The target is a bacterial HTH arsR-type domain-containing protein.

Target sequence: MHAAQSRTDEQLRALADPTRRAIVAMVAQGEHPAGRIAESFAMTRPAVSRHLRVLRLAGLIAMREDGTQKLYTADLDTLRALSTWFAGFWDTGLPRLKDLAETEAKST

Starting nanobody, numbered sequentially along its chain: QVQLQESGGGLVQAGGSLRLSCAASGNTEDIFYEGWYRQAPGKEREFVAGILLVVTKYADSVKGRFTISRDNAKNTVYLQMNSLKPEDTAVYYCAAFDLDNMHPYWGQGTQVTVSS

Here is the predicted structure of the unmutated complex.
Amino acid sequence: MHAAQSRTDEQLRALADPTRRAIVAMVAQGEHPAGRIAESFAMTRPAVSRHLRVLRLAGLIAMREDGTQKLYTADLDTLRALSTWFAGFWDTGLPRLKDLAETEAKST
Amino acid sequence: QVQLQESGGGLVQAGGSLRLSCAASGNTEDIFYEGWYRQAPGKEREFVAGILLVVTKYADSVKGRFTISRDNAKNTVYLQMNSLKPEDTAVYYCAAFDLDNMHPYWGQGTQVTVSS
């Protein structure tokens, strides 16, 4: 398994949740603190923090500290890389996605 | 289930413009990636443009001339094609990927013909 494809698999798993997709879209338009994200999705801070952790571990968002706040933004280079992967998707992507689904089932 | 329907193809003179539309219907809320592909006679299908959340990507051969965009209210993706050349002649296909079902969808294609 190549490291780049393993990273892509992690990113697709992180984005399989519609709430996480919406969070990434929100923070792609500007930097936001976790509290603003929680308000926008009508979620508790612990629930939002779990989503943000999954997205950050997959490299889809970045965090910086500004005083007492943690500010989140989308990692556009990572999103562009994923877009490039999808550009070639129909030639080679379907077998990889099948492998991802099979690997996830074994892990649980 | 998602259905994709392309429209906007036709015959146009070189240097002209066309706008293709790809309307999605059905369970569209989990569509994540949308793209345009084309296939010219005797050639393999090739990537033209893609949109993923807020990022766009273009094949080198169309960059600067084609623009992909999405209207979320209409569940429609557009391909604005300017400065068309005879080598842009092809059947253009819309593609979408649904992350909930891990399933790709294709439209049936729309013909674009650019005359010199």

Every structure here, and every gain, loss or neutral result, is a computed prediction rather than a measurement.

Q: What happens with Pro104Met, in the binder's CDR3?

A: It gives a predicted gain and becomes the baseline. Proline lies against the target's Phe89, Trp90 and Leu94. Methionine keeps Phe89, leaves the other two and reaches Phe86, so a flexible, nonpolar chain may fit these aromatic rings better. Elsewhere, the binder's Arg45 meets Trp90 as Ala95 leaves it, and its Lys57 gains a hydrogen bond to the target's Thr84.

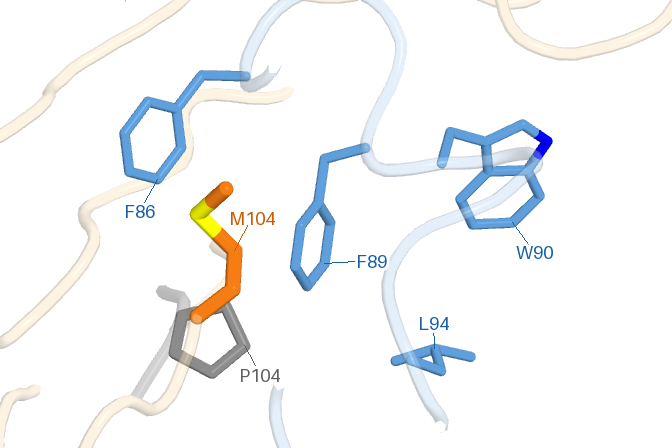
Pro104Met beside Phe86, Phe89, Trp90 and Leu94, with the old side chain gray, the new one orange and target residues blue. Dashes in these pictures mark polar contacts in a single prediction; the text follows the consensus of the predictions, so the two can differ.

Q: How does Phe97Trp, also in CDR3, compare with this baseline?

A: The predicted effect is negative, and phenylalanine stays. Both rings contact the target's Phe86, but tryptophan trades the target's Leu97 for Phe89. The binder's Val55 also loses the target's Arg80. The larger ring may be hard to accommodate without unsettling other parts of the interface.

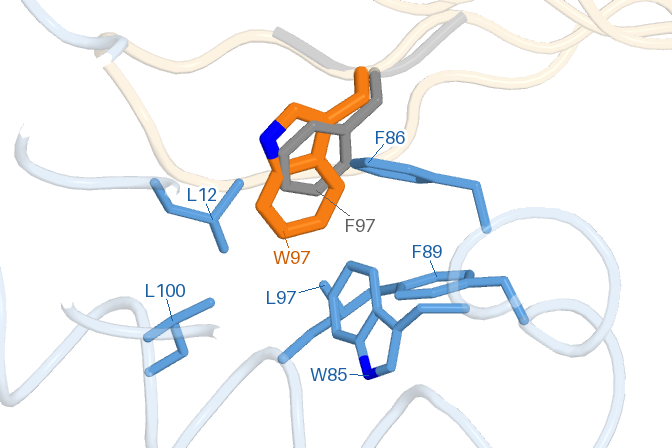
Phe97Trp with the target's Phe86, Phe89 and Leu97.

Q: What does Phe32Gly do in CDR1?

A: The predicted effect is neutral, and the change is not kept. Phenylalanine touches the target's Leu15, Arg21 and Phe86, whereas glycine holds no lasting contact. The lost contacts alone would suggest a penalty, so perhaps the ring costs about as much to fit here as it gives back.

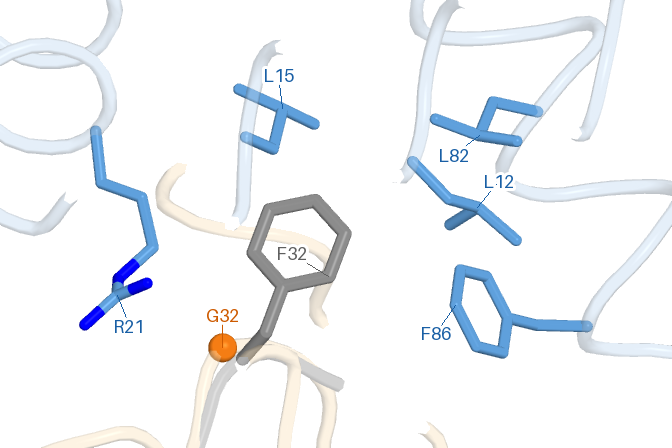
Phe32Gly with the target's Leu15, Arg21 and Phe86.

Q: What comes of Lys57Thr, in CDR2?

A: No real change is predicted, so lysine remains. It lies along the target's Ser83, Thr84 and Ala87 and hydrogen-bonds to Thr84. Threonine instead rests against Arg80 and hydrogen-bonds to Ser83. One set of contacts along this helix seems about as useful as the other.

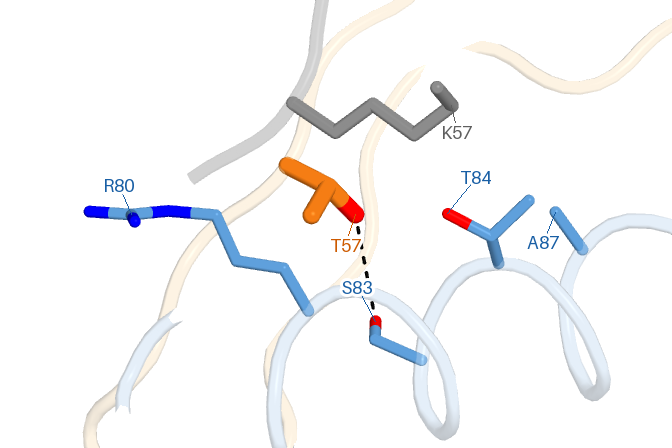
Lys57Thr with the target's Arg80, Ser83, Thr84 and Ala87.

Q: How does the binder respond to Asp30Leu, in CDR1?

A: It suffers a large predicted loss, and aspartate is retained. Aspartate sits against the target's Arg21 and forms a salt bridge with it, while leucine only grazes Pro18 and Arg21. The likely reason is that an uncharged side chain cannot pair with arginine's positive charge, and leucine finds little nonpolar contact in return.

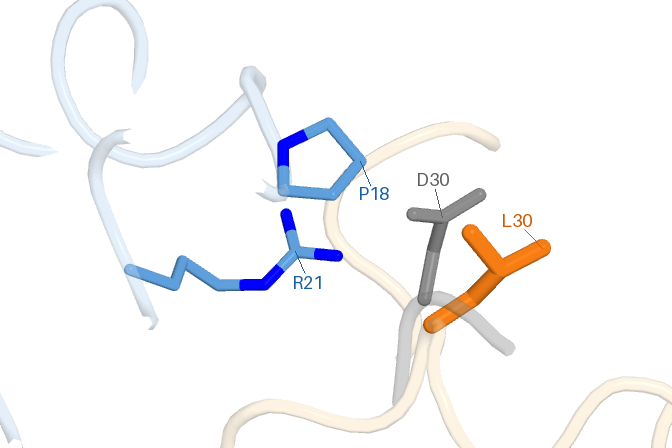
Asp30Leu with the target's Pro18 and Arg21.

Q: And Glu29Trp, next door in the same loop?

A: This variant shows a predicted loss and is set aside. Glutamate only brushes the target's Arg21. Tryptophan settles against Pro18, and its backbone hydrogen-bonds to Arg21, although the binder's Lys57 loses its bond to Thr84. The added contacts do not account for a loss; removing a negative charge near the arginine might.

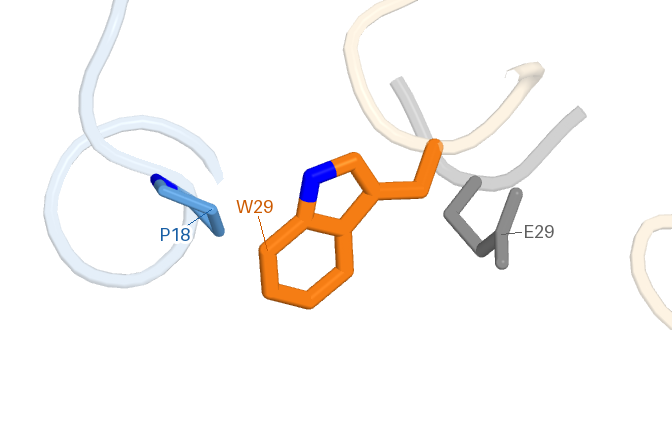
Glu29Trp with the target's Pro18.

Q: Back in CDR3, what is the effect of Leu99Val?

A: It is predicted to be neutral, leaving leucine in place. Leucine covers the target's Leu12, Leu15 and Ala16 and extends to Arg21. The shorter valine gives up only Arg21, which suggests that the nonpolar patch on this helix is what matters to position 99.

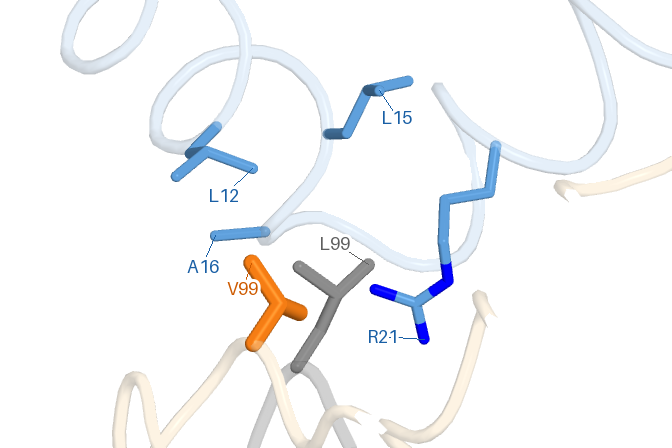
Leu99Val with the target's Leu12, Leu15, Ala16 and Arg21.

Q: What about Leu99Lys at the same position?

A: A predicted loss follows, and the baseline stands. Of leucine's partners on the target, lysine keeps only Ala16, and the binder shifts its position. A charged tip is probably a poor match for Leu12 and Leu15, and it may also be repelled by the nearby Arg21.

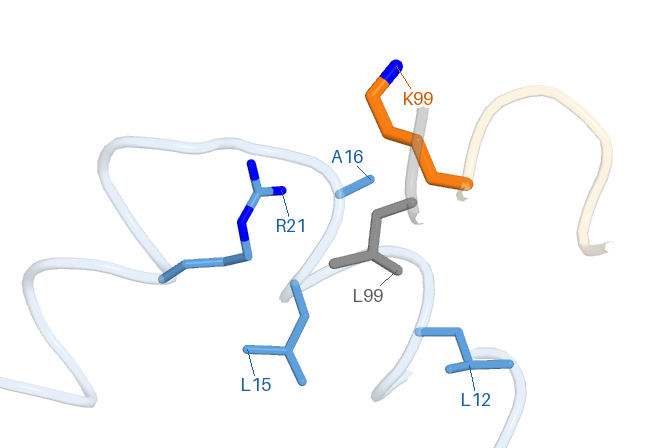
Leu99Lys with the target's Leu12, Leu15, Ala16 and Arg21.

Q: How does Phe97His fare in CDR3?

A: The predicted effect is strongly negative, so it is rejected. Histidine still meets the target's Phe86 but loses the target's Leu97, and the binder sits differently. Its framework Tyr37 loses a hydrogen bond to the Phe86 backbone, and its Phe32 leaves Leu15. With tryptophan also disfavored, this site appears to want phenylalanine's particular size and wholly nonpolar ring.

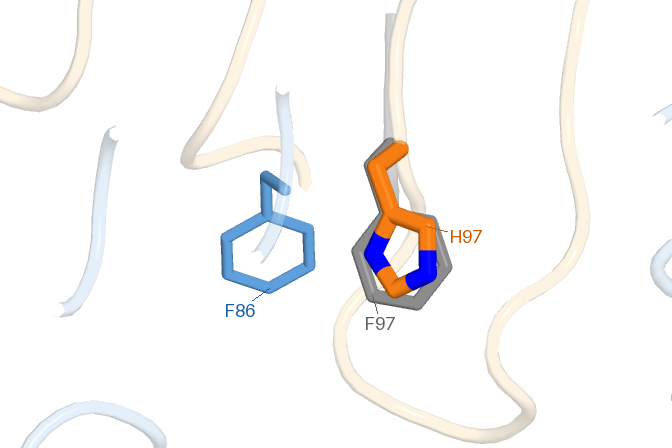
Phe97His with the target's Phe86, the old binder laid onto the new pose.

Q: What does Leu99Glu bring to CDR3?

A: It brings a predicted loss and is not adopted. Glutamate keeps the target's Leu12 and Ala16 but loses Leu15 and Arg21, forming no salt bridge with the arginine. Both charged replacements lose Leu15 while valine keeps it, so the trouble seems to be charge of either sign on a hydrophobic patch.

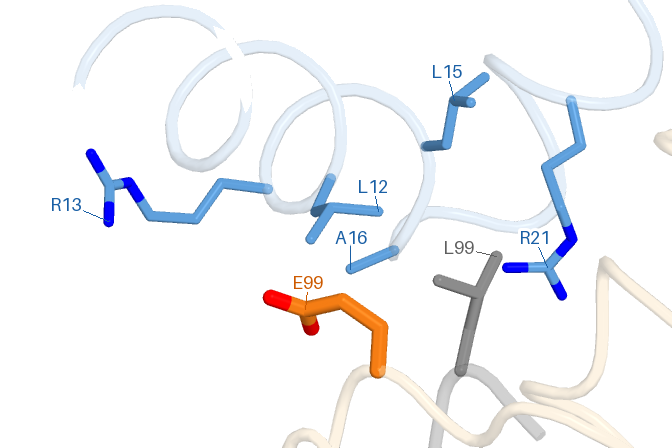
Leu99Glu with the target's Leu12, Leu15, Ala16 and Arg21.

Q: Where does Val54Gly, in CDR2, leave the design?

A: At a large predicted loss, so valine stays. Valine rests on the target's Ala28, whereas glycine only skims the target's Gln29. The Ala28 contact cannot be the whole story, because it also disappears in the neutral variants so far. Glycine may loosen the loop as well as remove nonpolar surface, and the binder's nearby Lys57 does lose Ala87.

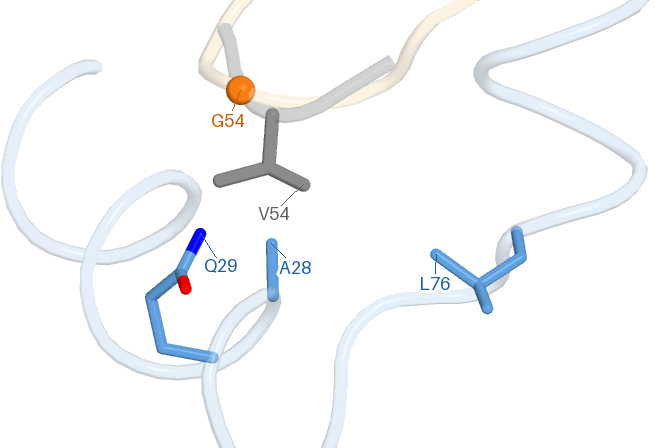
Val54Gly with the target's Ala28, Gln29 and Leu76.

Q: What is the outcome of Met102Arg, in CDR3?

A: The predicted effect is negative, and methionine is kept. Methionine nestles against the target's Leu12, Leu100 and Ala101. Arginine exchanges all of that for a salt bridge with the target's Asp9. The new charge pair apparently does not repay the hydrophobic contact given up.

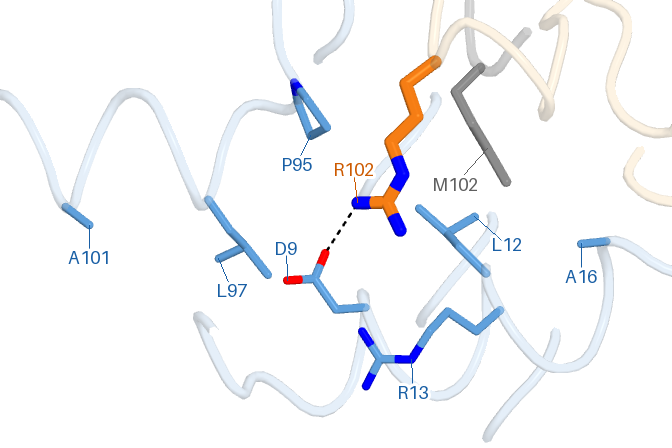
Met102Arg with the target's Asp9, Leu12 and Ala101.

Q: Returning to CDR1, how does Phe32Leu turn out?

A: It yields a predicted gain and joins Met104 in the baseline. Leucine keeps the target's Leu15 and Phe86 but no longer touches Arg21. The binder's Asp30 lies less closely against Arg21 while keeping its salt bridge, and its Val54 picks up Ala25. Given the neutral result with glycine, leucine may preserve the useful nonpolar contacts without the cost of fitting a ring.

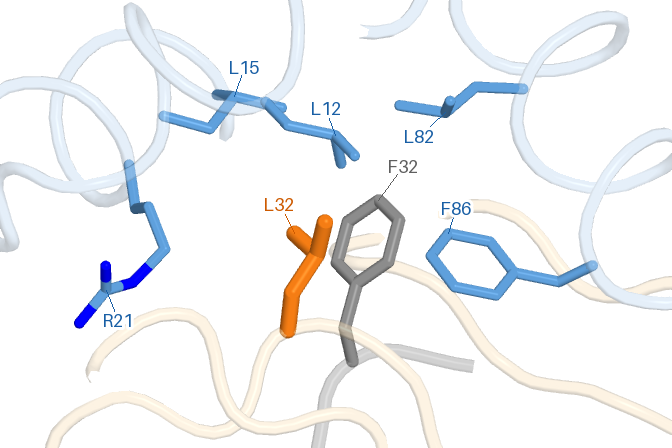
Phe32Leu with the target's Leu15, Arg21 and Phe86.

Q: Against this baseline, what does Leu53Val do in CDR2?

A: The result is a predicted loss, and leucine remains. Leucine reaches the target's Arg21 and Val24, while valine touches Ala25 instead. Although equally nonpolar in character, valine is probably too short to fill the same space along the helix.

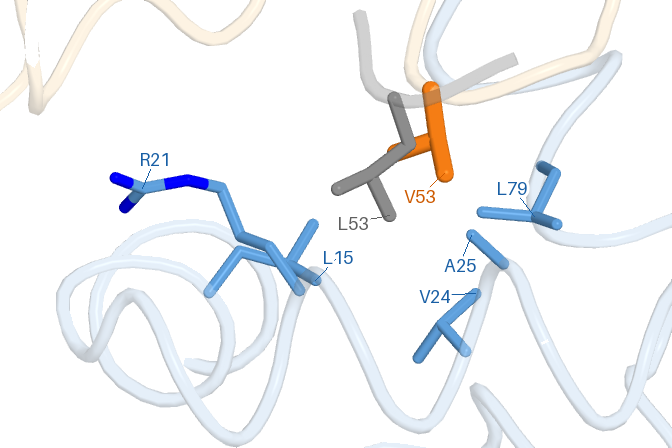
Leu53Val with the target's Arg21, Val24 and Ala25.

Q: How about Lys57Trp, further along CDR2?

A: This change has a negative predicted effect and is dropped. In the current baseline, lysine lies against the target's Thr84 and Ala87. Tryptophan touches only Ser83, and the binder's Val55 loses Arg80. Since threonine is tolerated here, the bulky ring is a likelier culprit than the missing charge.

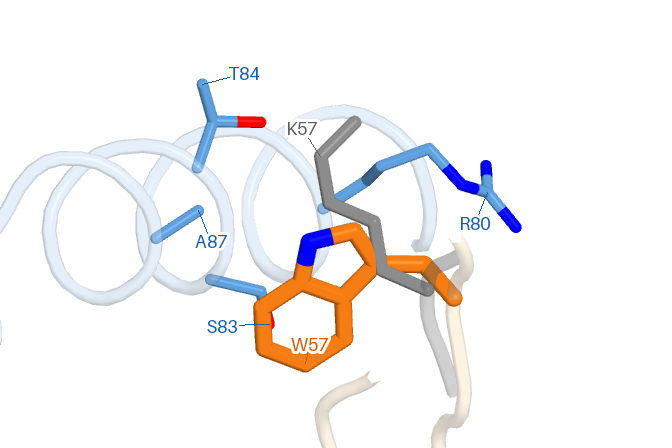
Lys57Trp with the target's Arg80, Ser83, Thr84 and Ala87, the old binder laid onto the new pose.

Q: What follows from Leu53Phe, in the same loop?

A: Neither a gain nor a loss is predicted, so the baseline holds. Phenylalanine keeps the target's Arg21 and Val24 and adds Leu15, Ala25 and Leu79. However, the binder's Leu52 and Met104 both lose Phe86, and its Val54 loses Ala25. What the ring adds locally seems to be cancelled elsewhere.

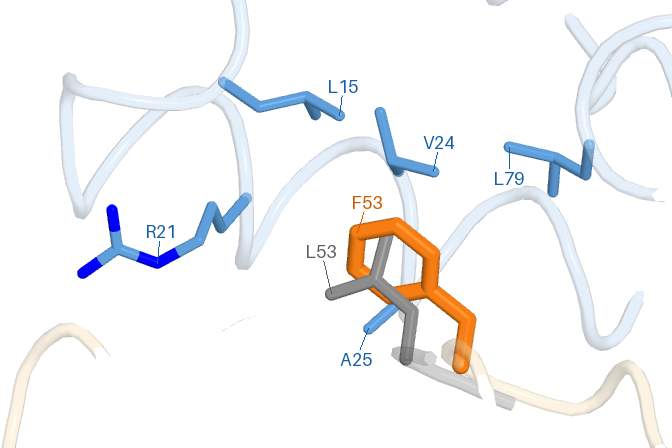
Leu53Phe with the target's Leu15, Arg21, Val24, Ala25 and Leu79.

Q: What is predicted for Tyr33Phe, in CDR1?

A: A neutral effect, and tyrosine stays. Either ring lies against the target's Phe86, and no other contact changes. The two differ only by tyrosine's hydroxyl group, which therefore seems to contribute little.

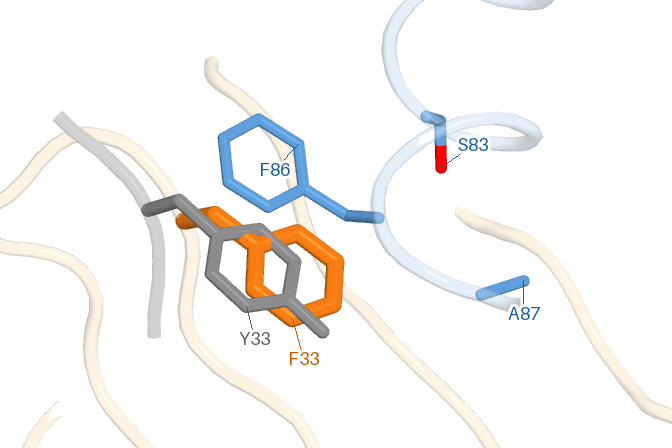
Tyr33Phe with the target's Ser83, Phe86 and Ala87.

Q: And how does Lys57Val compare, in CDR2?

A: The predicted effect is neutral, and lysine is retained. Valine leaves the target's Thr84 and Ala87 for Arg80, much as threonine does, but without a hydrogen bond. Position 57 thus appears to need neither a charge nor a hydrogen bond, provided the side chain is small or flexible.

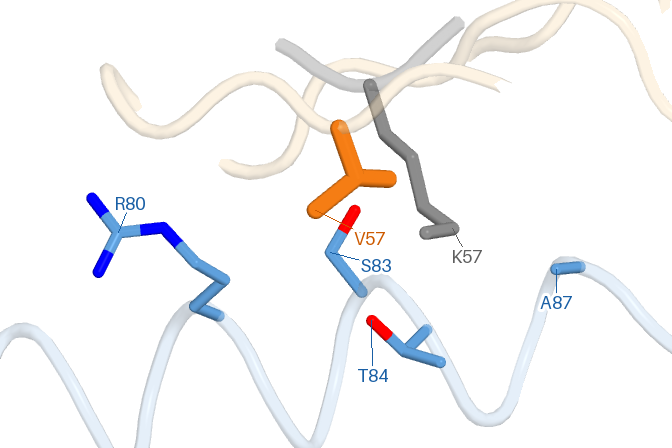
Lys57Val with the target's Arg80, Ser83, Thr84 and Ala87.

The best design overall carries Phe32Leu + Pro104Met. It shows a large predicted gain over the starting nanobody, and its interface is modelled with confidence.

Final sequence: QVQLQESGGGLVQAGGSLRLSCAASGNTEDILYEGWYRQAPGKEREFVAGILLVVTKYADSVKGRFTISRDNAKNTVYLQMNSLKPEDTAVYYCAAFDLDNMHMYWGQGTQVTVSS

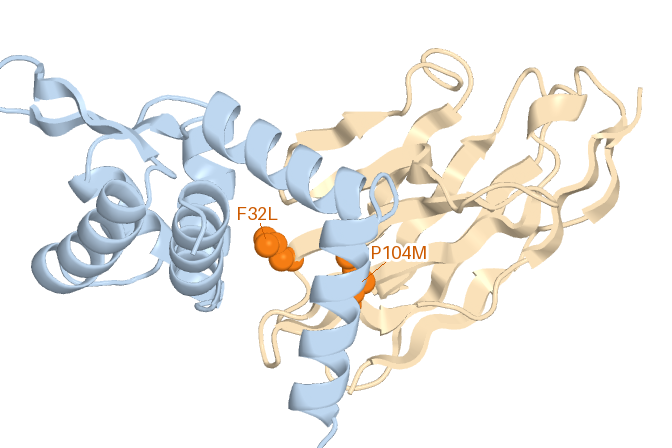
The whole final complex, with the target pale blue, the binder pale orange and the side chains that differ from the start as orange spheres.

The predictions favor a binder that covers this target's hydrophobic helical surface with well-fitted nonpolar side chains. The target's Phe86 is the hub, met by the binder's Leu32, Tyr33, Leu52, Phe97 and Met104, while the binder's Tyr37 hydrogen-bonds to its backbone. Among the residues tried, the favored ones are leucine at 32, phenylalanine at 97 and methionine at 104, with tyrosine or phenylalanine at 33. The binder's framework residues Tyr37, Arg45 and Trp106 cover the neighboring Trp90, though none of them is varied here.

Over the target's Leu12, Leu15 and Ala16, the predictions favor leucine or valine at binder position 99 and methionine at 102. Along the target's Val24, Ala25 and Ala28, they favor leucine or phenylalanine at 53 and valine at 54. The key polar partner is the target's Arg21, which calls for aspartate at binder position 30, with glutamate preferred to tryptophan at 29. Position 57 is more permissive, accepting lysine, threonine or valine.

The largest predicted losses come from breaking the Asp30 salt bridge, putting histidine at 97 or reducing Val54 to glycine. The predictions also argue against charge at 99 or 102, valine at 53, and tryptophan at 29, 57 or 97. On this surface they reward a close chemical and spatial fit more than added bulk.